# Mutations in a minibinder designed against ATP synthase subunit epsilon

Target, F0F1 ATP synthase subunit epsilon from Alphaproteobacteria: MRLELVTPREIRVDRPVTRIVAEGTEGTFCLLPRHVDYVARLVPGIVVYDCADGPTLYAGTTSGTLVKQGDEVLVSTRHAVLGDDLEHVQRRVAETFHALEESERAERATLARLEAEFIRRLQGLDEATP

Starting minibinder, 89 residues: DDDDDDEEREKMFIQLEILGLAIIALKKALKAAADDDDDDDDEGFAYYFSGESDDGDSSSSIEAILKAIKKAFTKRKKLLKEEIKEDQQ

Predicted complex (target, then binder):
């Protein structure tokens, strides 16, 4: 299984992993290489990943999206801090992302509106005779 | 040329996030249709998917859209990654 973590500016992580643990809007979840395809919206928090060569690493992210397609997992987020010490990364997240999260709330509201409008268009397929 | 490239990556990232949200919404709709009978919000889902259920293909229609959006997501992912790599050159 390969974890890719991208921001608009950089590919922050691109390596083989054996386990990913993250927190989504529906709760904490764990992905293993044989896990079926999966999609989740991430809340601001920590993505924990076990590298294939042994170390457990941490990515503190703002809101994002996780998509597993086969053996590839993409995490897309605007901001990430990486580290090998969970408490250090948690501290960095708390200090760094509070101010950024306020500015991202408007963008998250825009995405939620577009999602709702997309669902309404699916409903419109029932109403319209295209 | 750096500021223009930053805006292109920003657009690609937003488009990727929109496609990811669409995948989430479609999968949520498929799951709700499968176990909708147990919830008290049953009529809400019926409004969204009632016409599709009549064909007996409602899940296949949403699945076709989901497949197309997953394909678009994969394409946008590759484009964003290529754009990032080119800007690092």

The site combines strands and loops of the target with a helical stretch that includes Leu111, Leu114 and Phe118. Binder helix 1 touches both regions, while helix 2 lies against the strands, near target Ile11, Val67 and Leu74. All structures are computed, and every binding outcome is a prediction from those models rather than a measurement.

Each variant is built on and compared with the reference, the best design so far. Mutations always refer to the binder.

## 1. p.Arg76Leu

In the p.Arg76Leu variant, binding is predicted to be weaker than in the reference, the starting design. Binder Arg76, in helix 2, has no persistent contact with the target, yet the leucine variant cannot be placed reliably. The contacts do not explain the loss, and the arginine stays.

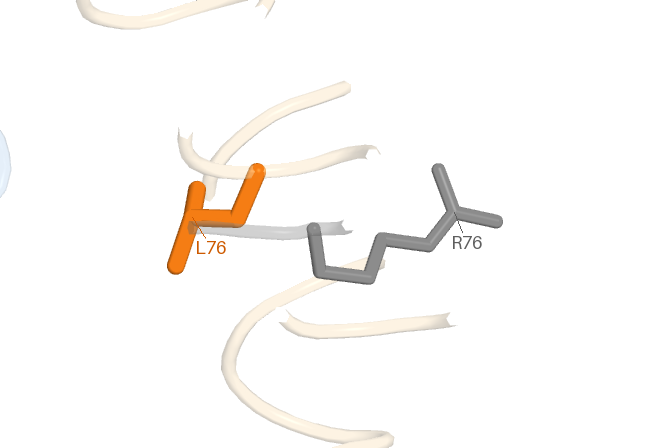
The p.Arg76Leu variant laid onto the earlier pose, with the old side chain gray and the new one orange; target residues, blue in close-ups, are too distant to appear here. Here and below, any dashes link polar atoms that lie close in one sampled model; some don't hold up in repeat predictions, and the text doesn't count them.

## 2. p.Phe13Leu

The affinity of p.Phe13Leu is estimated to be far lower than that of the reference. Binder Phe13, in helix 1, rests against target Thr7, Pro8, Ser76, Thr77 and Arg78. With leucine, the model finds no dependable binding position. A broad, flat ring probably bridges these two segments of the target better than a smaller, branched side chain can. Phe13 is retained.

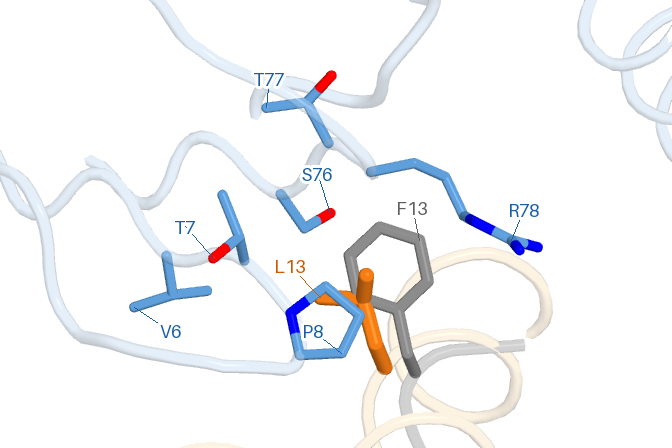
Close-up of p.Phe13Leu with target Val6, Thr7, Pro8, Ser76, Thr77 and Arg78.

## 3. p.Asp40Gln

With p.Asp40Gln, the modelled complex seems about as tightly bound as the reference. Position 40 lies in a binder loop, and neither side chain engages the target consistently, which may be why removing the negative charge matters little. The mutation is not carried forward.

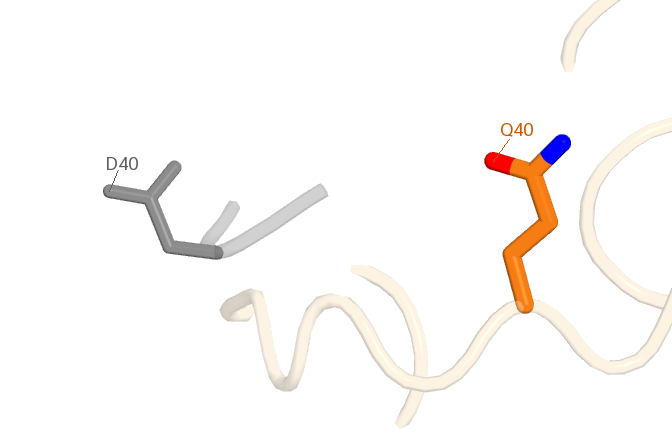
Close-up of p.Asp40Gln, with the old binder laid onto the new pose and no target residue in range.

## 4. p.Glu17Ser

Following p.Glu17Ser, the complex is predicted to be less stable. Binder Glu17, in helix 1, forms a salt bridge with target Arg41 and hydrogen bonds with target Thr65 and Ser76. The serine variant has no reliable pose. Although serine can form hydrogen bonds, it is uncharged and presumably too short to reach this group of partners. Glu17 stays.

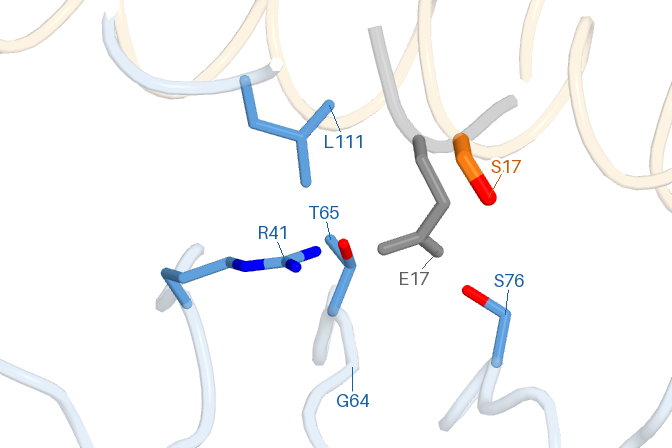
Close-up of p.Glu17Ser with target Arg41, Gly64, Thr65, Ser76 and Leu111.

## 5. p.Asp41Glu

Should the binder carry p.Asp41Glu, its affinity is expected to hold roughly steady. The mutation lengthens a loop side chain by one methylene group and preserves its charge. Neither form makes a lasting contact with the target, and the reference is unchanged.

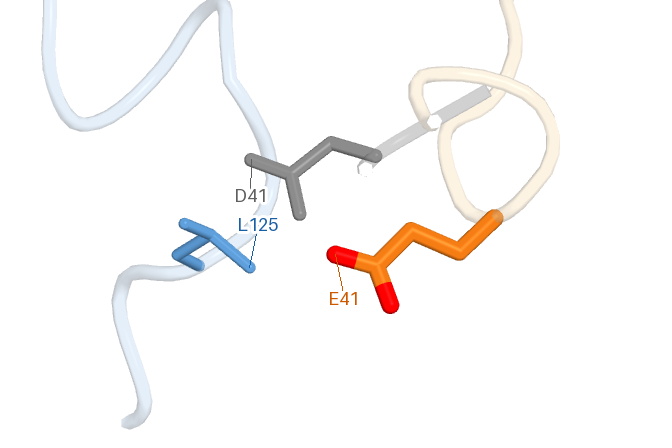
Close-up of p.Asp41Glu near target Leu125, with the old binder laid onto the new pose.

## 6. p.Glu17Asn + p.Ala22Tyr + p.Phe73Tyr

In the p.Glu17Asn + p.Ala22Tyr + p.Phe73Tyr variant, predicted binding is far weaker than in the reference. Besides the polar contacts of binder Glu17, the mutations affect Ala22 in helix 1, which touches target Phe118, and Phe73 in helix 2, which lies on target Val67 and Leu74. No trustworthy pose emerges.

Asparagine, like serine, is shorter than glutamate and uncharged. Tyrosine may crowd position 22, and at position 73 it brings a hydroxyl to a nonpolar surface. Any of these could contribute, but their effects cannot be separated. None is kept.

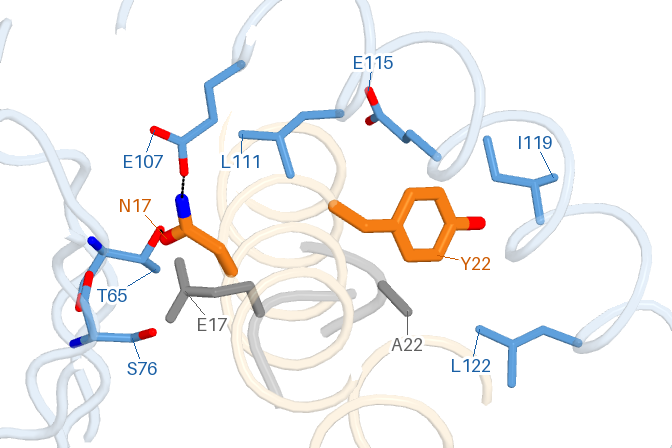
Close-up of p.Glu17Asn and p.Ala22Tyr with target Thr65, Ser76, Glu107, Leu111, Glu115, Ile119 and Leu122.

## 7. p.Ile18Phe + p.Gly20Ala + p.Gln88Asn

The affinity of p.Ile18Phe + p.Gly20Ala + p.Gln88Asn is estimated to be higher than that of the reference. In helix 1, Ile18 contacts only target Leu114, whereas Phe18 also reaches target Glu115 and Phe118. Gly20 merely grazes target Val39 and Thr65, while the methyl group of Ala20 sits against Thr65. In helix 2, Asn88 replaces a glancing contact with a hydrogen bond to the backbone of target Arg9.

Elsewhere, binder Glu17 and Leu21 gain packing with target Thr65 and Arg41, respectively, and binder Lys28 forms a salt bridge with target Glu26. Fuller packing and the greater helix propensity of alanine plausibly help, though no single mutation can be credited. This variant becomes the reference.

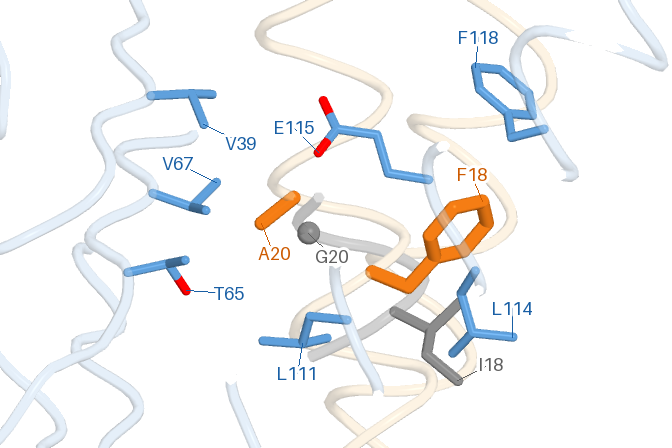
Close-up of p.Ile18Phe and p.Gly20Ala with target Val39, Thr65, Val67, Leu111, Leu114, Glu115 and Phe118.

## 8. p.Asp87Leu

With p.Asp87Leu, the modelled complex seems more tightly bound. Binder Asp87, near the end of helix 2, has no regular partner on the target, whereas leucine settles against target Arg9. Arginine has a hydrocarbon stem as well as a charged tip, so it can offer a surface to a nonpolar neighbor. The gain comes despite the loss of the salt bridge between binder Glu17 and target Arg41. Leu87 joins the reference.

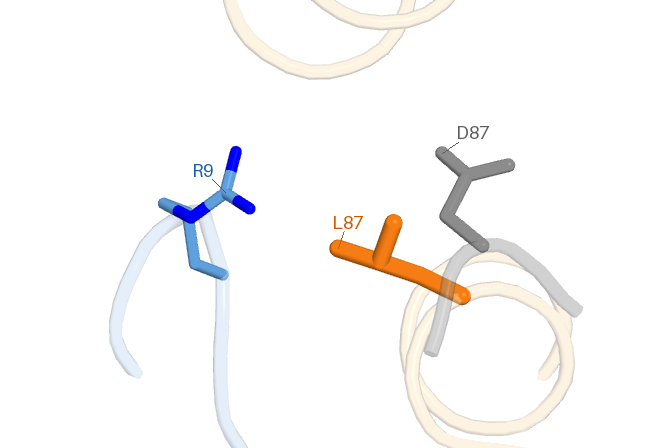
Close-up of p.Asp87Leu with target Arg9.

## 9. p.Ala22Glu

Following p.Ala22Glu, the complex is predicted to be much less stable. Binder Ala22 presents a methyl group to the ring of target Phe118, and the glutamate variant cannot be positioned with confidence. A larger, charged group probably fits poorly at this close nonpolar contact. Crowding would also be consistent with the earlier variant containing Tyr22, although that one carries other mutations. Ala22 is retained.

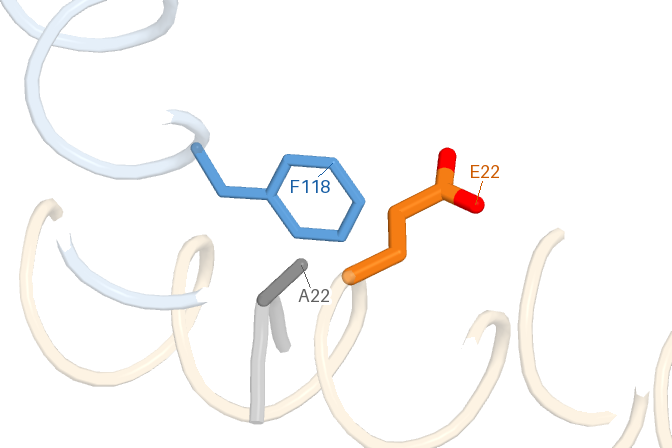
Close-up of p.Ala22Glu with target Phe118.

## 10. p.Ile24Val

Should the binder carry p.Ile24Val, its affinity is expected to fall. Binder Ile24, in helix 1, spans target Val39, Ala40 and Arg41, while valine keeps only the contact with Val39. Both side chains are branched and hydrophobic, so the likely difference is the reach provided by one extra carbon. Ile24 stays.

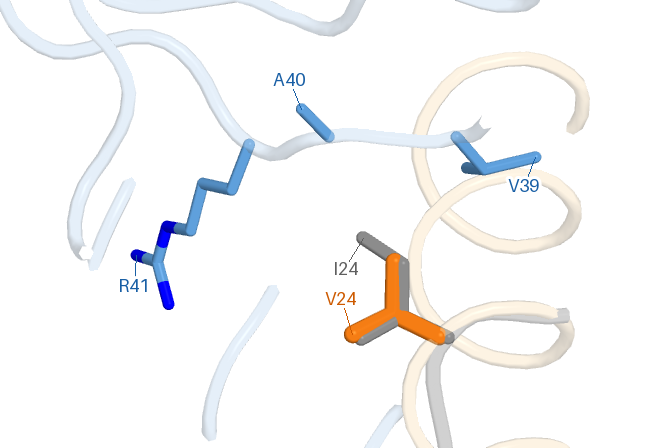
Close-up of p.Ile24Val with target Val39, Ala40 and Arg41.

## 11. p.Phe18Met

In the p.Phe18Met variant, binding is computed to be weaker than in the reference. Binder Phe18 lies against target Leu114 and Phe118, but methionine holds no consistent contact. Neighboring Glu17 also loses its hydrogen bond to target Ser76 and its packing with target Ser76 and Leu111.

A rigid ring appears to suit this surface better than a flexible chain. The result supports keeping Phe18, though it does not establish how much of the gain in variant 7 comes from that residue.

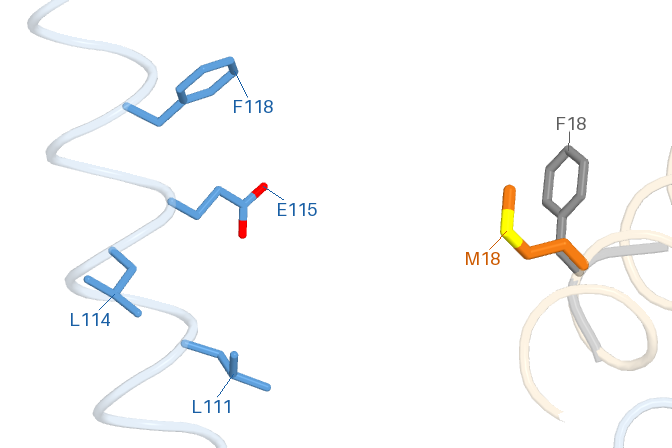
Close-up of p.Phe18Met with target Leu111, Leu114, Glu115 and Phe118.

## 12. p.Ile84His

The affinity of p.Ile84His is estimated to be far lower than that of the reference. Binder Ile84, in helix 2, nestles against target Pro8, Arg9, Glu10 and Ile11. The histidine variant yields no reliable placement. Its flat, polar ring is probably a poor substitute for a branched hydrocarbon here, even though two of the surrounding residues are charged. Ile84 is retained.

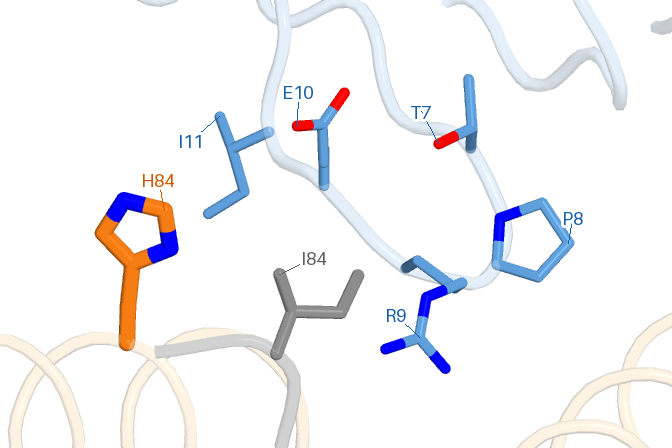
The p.Ile84His variant laid onto the earlier pose, with target Thr7, Pro8, Arg9, Glu10 and Ile11.

## 13. p.Lys27Trp

With p.Lys27Trp, the modelled complex seems more loosely bound. Binder Lys27, in helix 1, only brushes target Asp37 and Val39, and tryptophan finds no lasting partner. Binder Ala46 and Phe49 gain contacts with target Tyr38 and Asp37, respectively, but two polar links disappear: binder Glu17 to target Ser76, and binder Lys28 to target Glu26. The bulky ring may shift the interface without adding packing of its own. Lys27 stays.

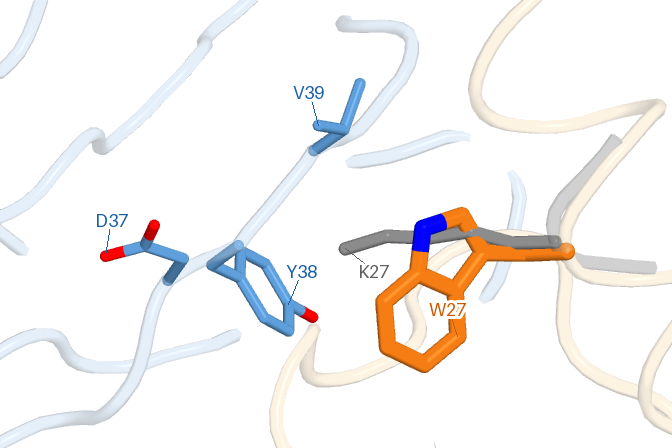
Close-up of p.Lys27Trp with target Asp37, Tyr38 and Val39.

## 14. p.Arg9Lys

Following p.Arg9Lys, the complex is predicted to be far less stable. Binder Arg9, in helix 1, donates a hydrogen bond to the backbone of target Pro8, despite lying near the like charge of target Arg9. Lysine keeps that unfavorable pairing and loses the bond.

Binder Phe13 gains a contact with target Val6, but binder Glu17 loses its hydrogen bonds to target Thr65 and Ser76, along with its packing on Thr65. The guanidinium group may therefore help to position the helix in a way that charge alone cannot. The arginine is retained.

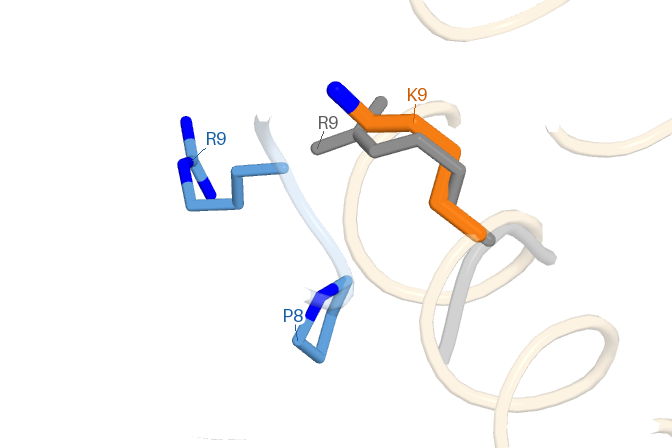
Close-up of p.Arg9Lys with target Pro8 and Arg9.

## 15. p.Phe73Trp

Should the binder carry p.Phe73Trp, its affinity is expected to rise. Both rings contact target Val67, Gln69 and Leu74. Elsewhere, binder Ile14 gains a contact with target Glu107, and binder Ile84 loses one with target Ile11. The larger indole may cover the same patch more fully, although the unchanged partners leave the cause uncertain. Bulk alone thus seems an unlikely objection to Tyr73 in variant 6. Trp73 enters the reference.

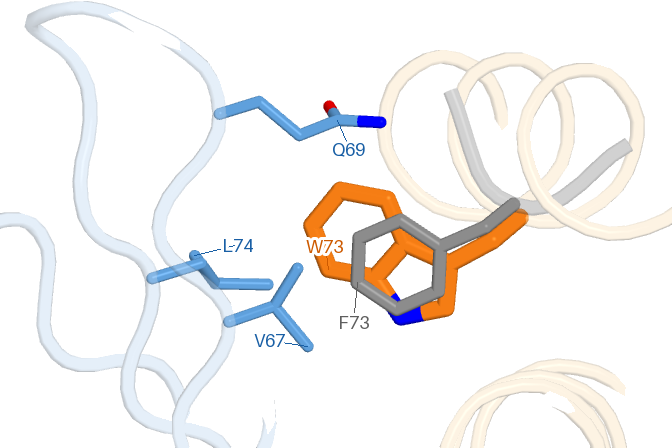
Close-up of p.Phe73Trp with target Val67, Gln69 and Leu74.

## 16. p.Ser50Glu

In the p.Ser50Glu variant, predicted binding is about as strong as in the reference. Neither serine nor glutamate at this binder loop position keeps contact with the target, so the added charge has no evident partner. The mutation is not adopted.

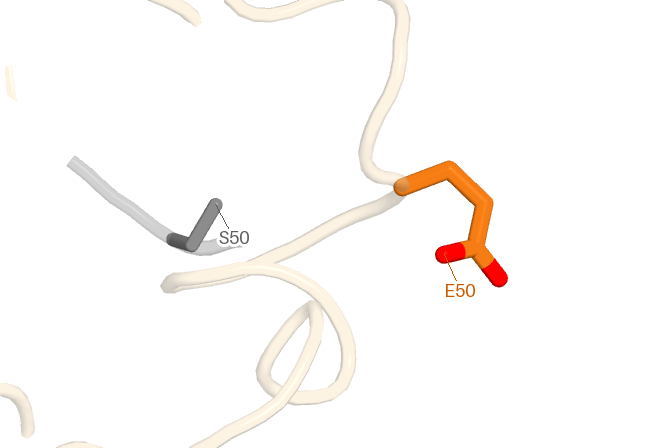
Close-up of p.Ser50Glu, with the old binder laid onto the new pose and no target residue in range.

## The final design

The best design is variant 15, which carries p.Ile18Phe + p.Gly20Ala + p.Phe73Trp + p.Asp87Leu + p.Gln88Asn. It is predicted to bind far better than the starting design, with a confidently modelled interface, although the Asn88 hydrogen bond does not persist in it.

Final sequence: DDDDDDEEREKMFIQLEFLALAIIALKKALKAAADDDDDDDDEGFAYYFSGESDDGDSSSSIEAILKAIKKAWTKRKKLLKEEIKELNQ

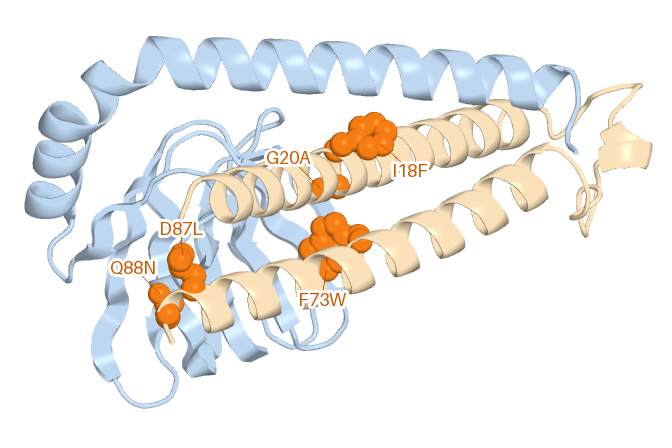
The final complex, with the target pale blue, the binder pale orange and side chains that differ from the start as orange spheres.

## What the predictions favor at this site

Along binder helix 1, the predictions favor arginine at position 9 for its bond to the backbone of target Pro8, and phenylalanine at 13 to span target Pro8 and Ser76 to Arg78. Position 17 suits glutamate, long enough to hydrogen-bond with target Thr65 and Ser76. Around target Phe118, a ring at 18 pairs well with a small alanine at 22. Isoleucine at 24 covers target Val39 to Arg41, and alanine at 20 fits against target Thr65, though its benefit is not isolated.

Along helix 2, they favor tryptophan at 73 over target Val67 and Leu74, with isoleucine at 84 and leucine at 87 beside target Arg9. Untested salt bridges persist from binder Asp6, Glu10, Lys77 and Lys81 to target Arg9, Arg78, Glu72 and Glu4, respectively.

The models disfavor shorter side chains at binder positions 13, 17 and 24, glutamate at 22, histidine at 84, tryptophan at 27 and, for unclear reasons, leucine at 76. Even conservative exchanges, such as lysine at 9 or methionine at 18, lower predicted affinity, while the substitutions tried at loop positions 40, 41 and 50 make little difference.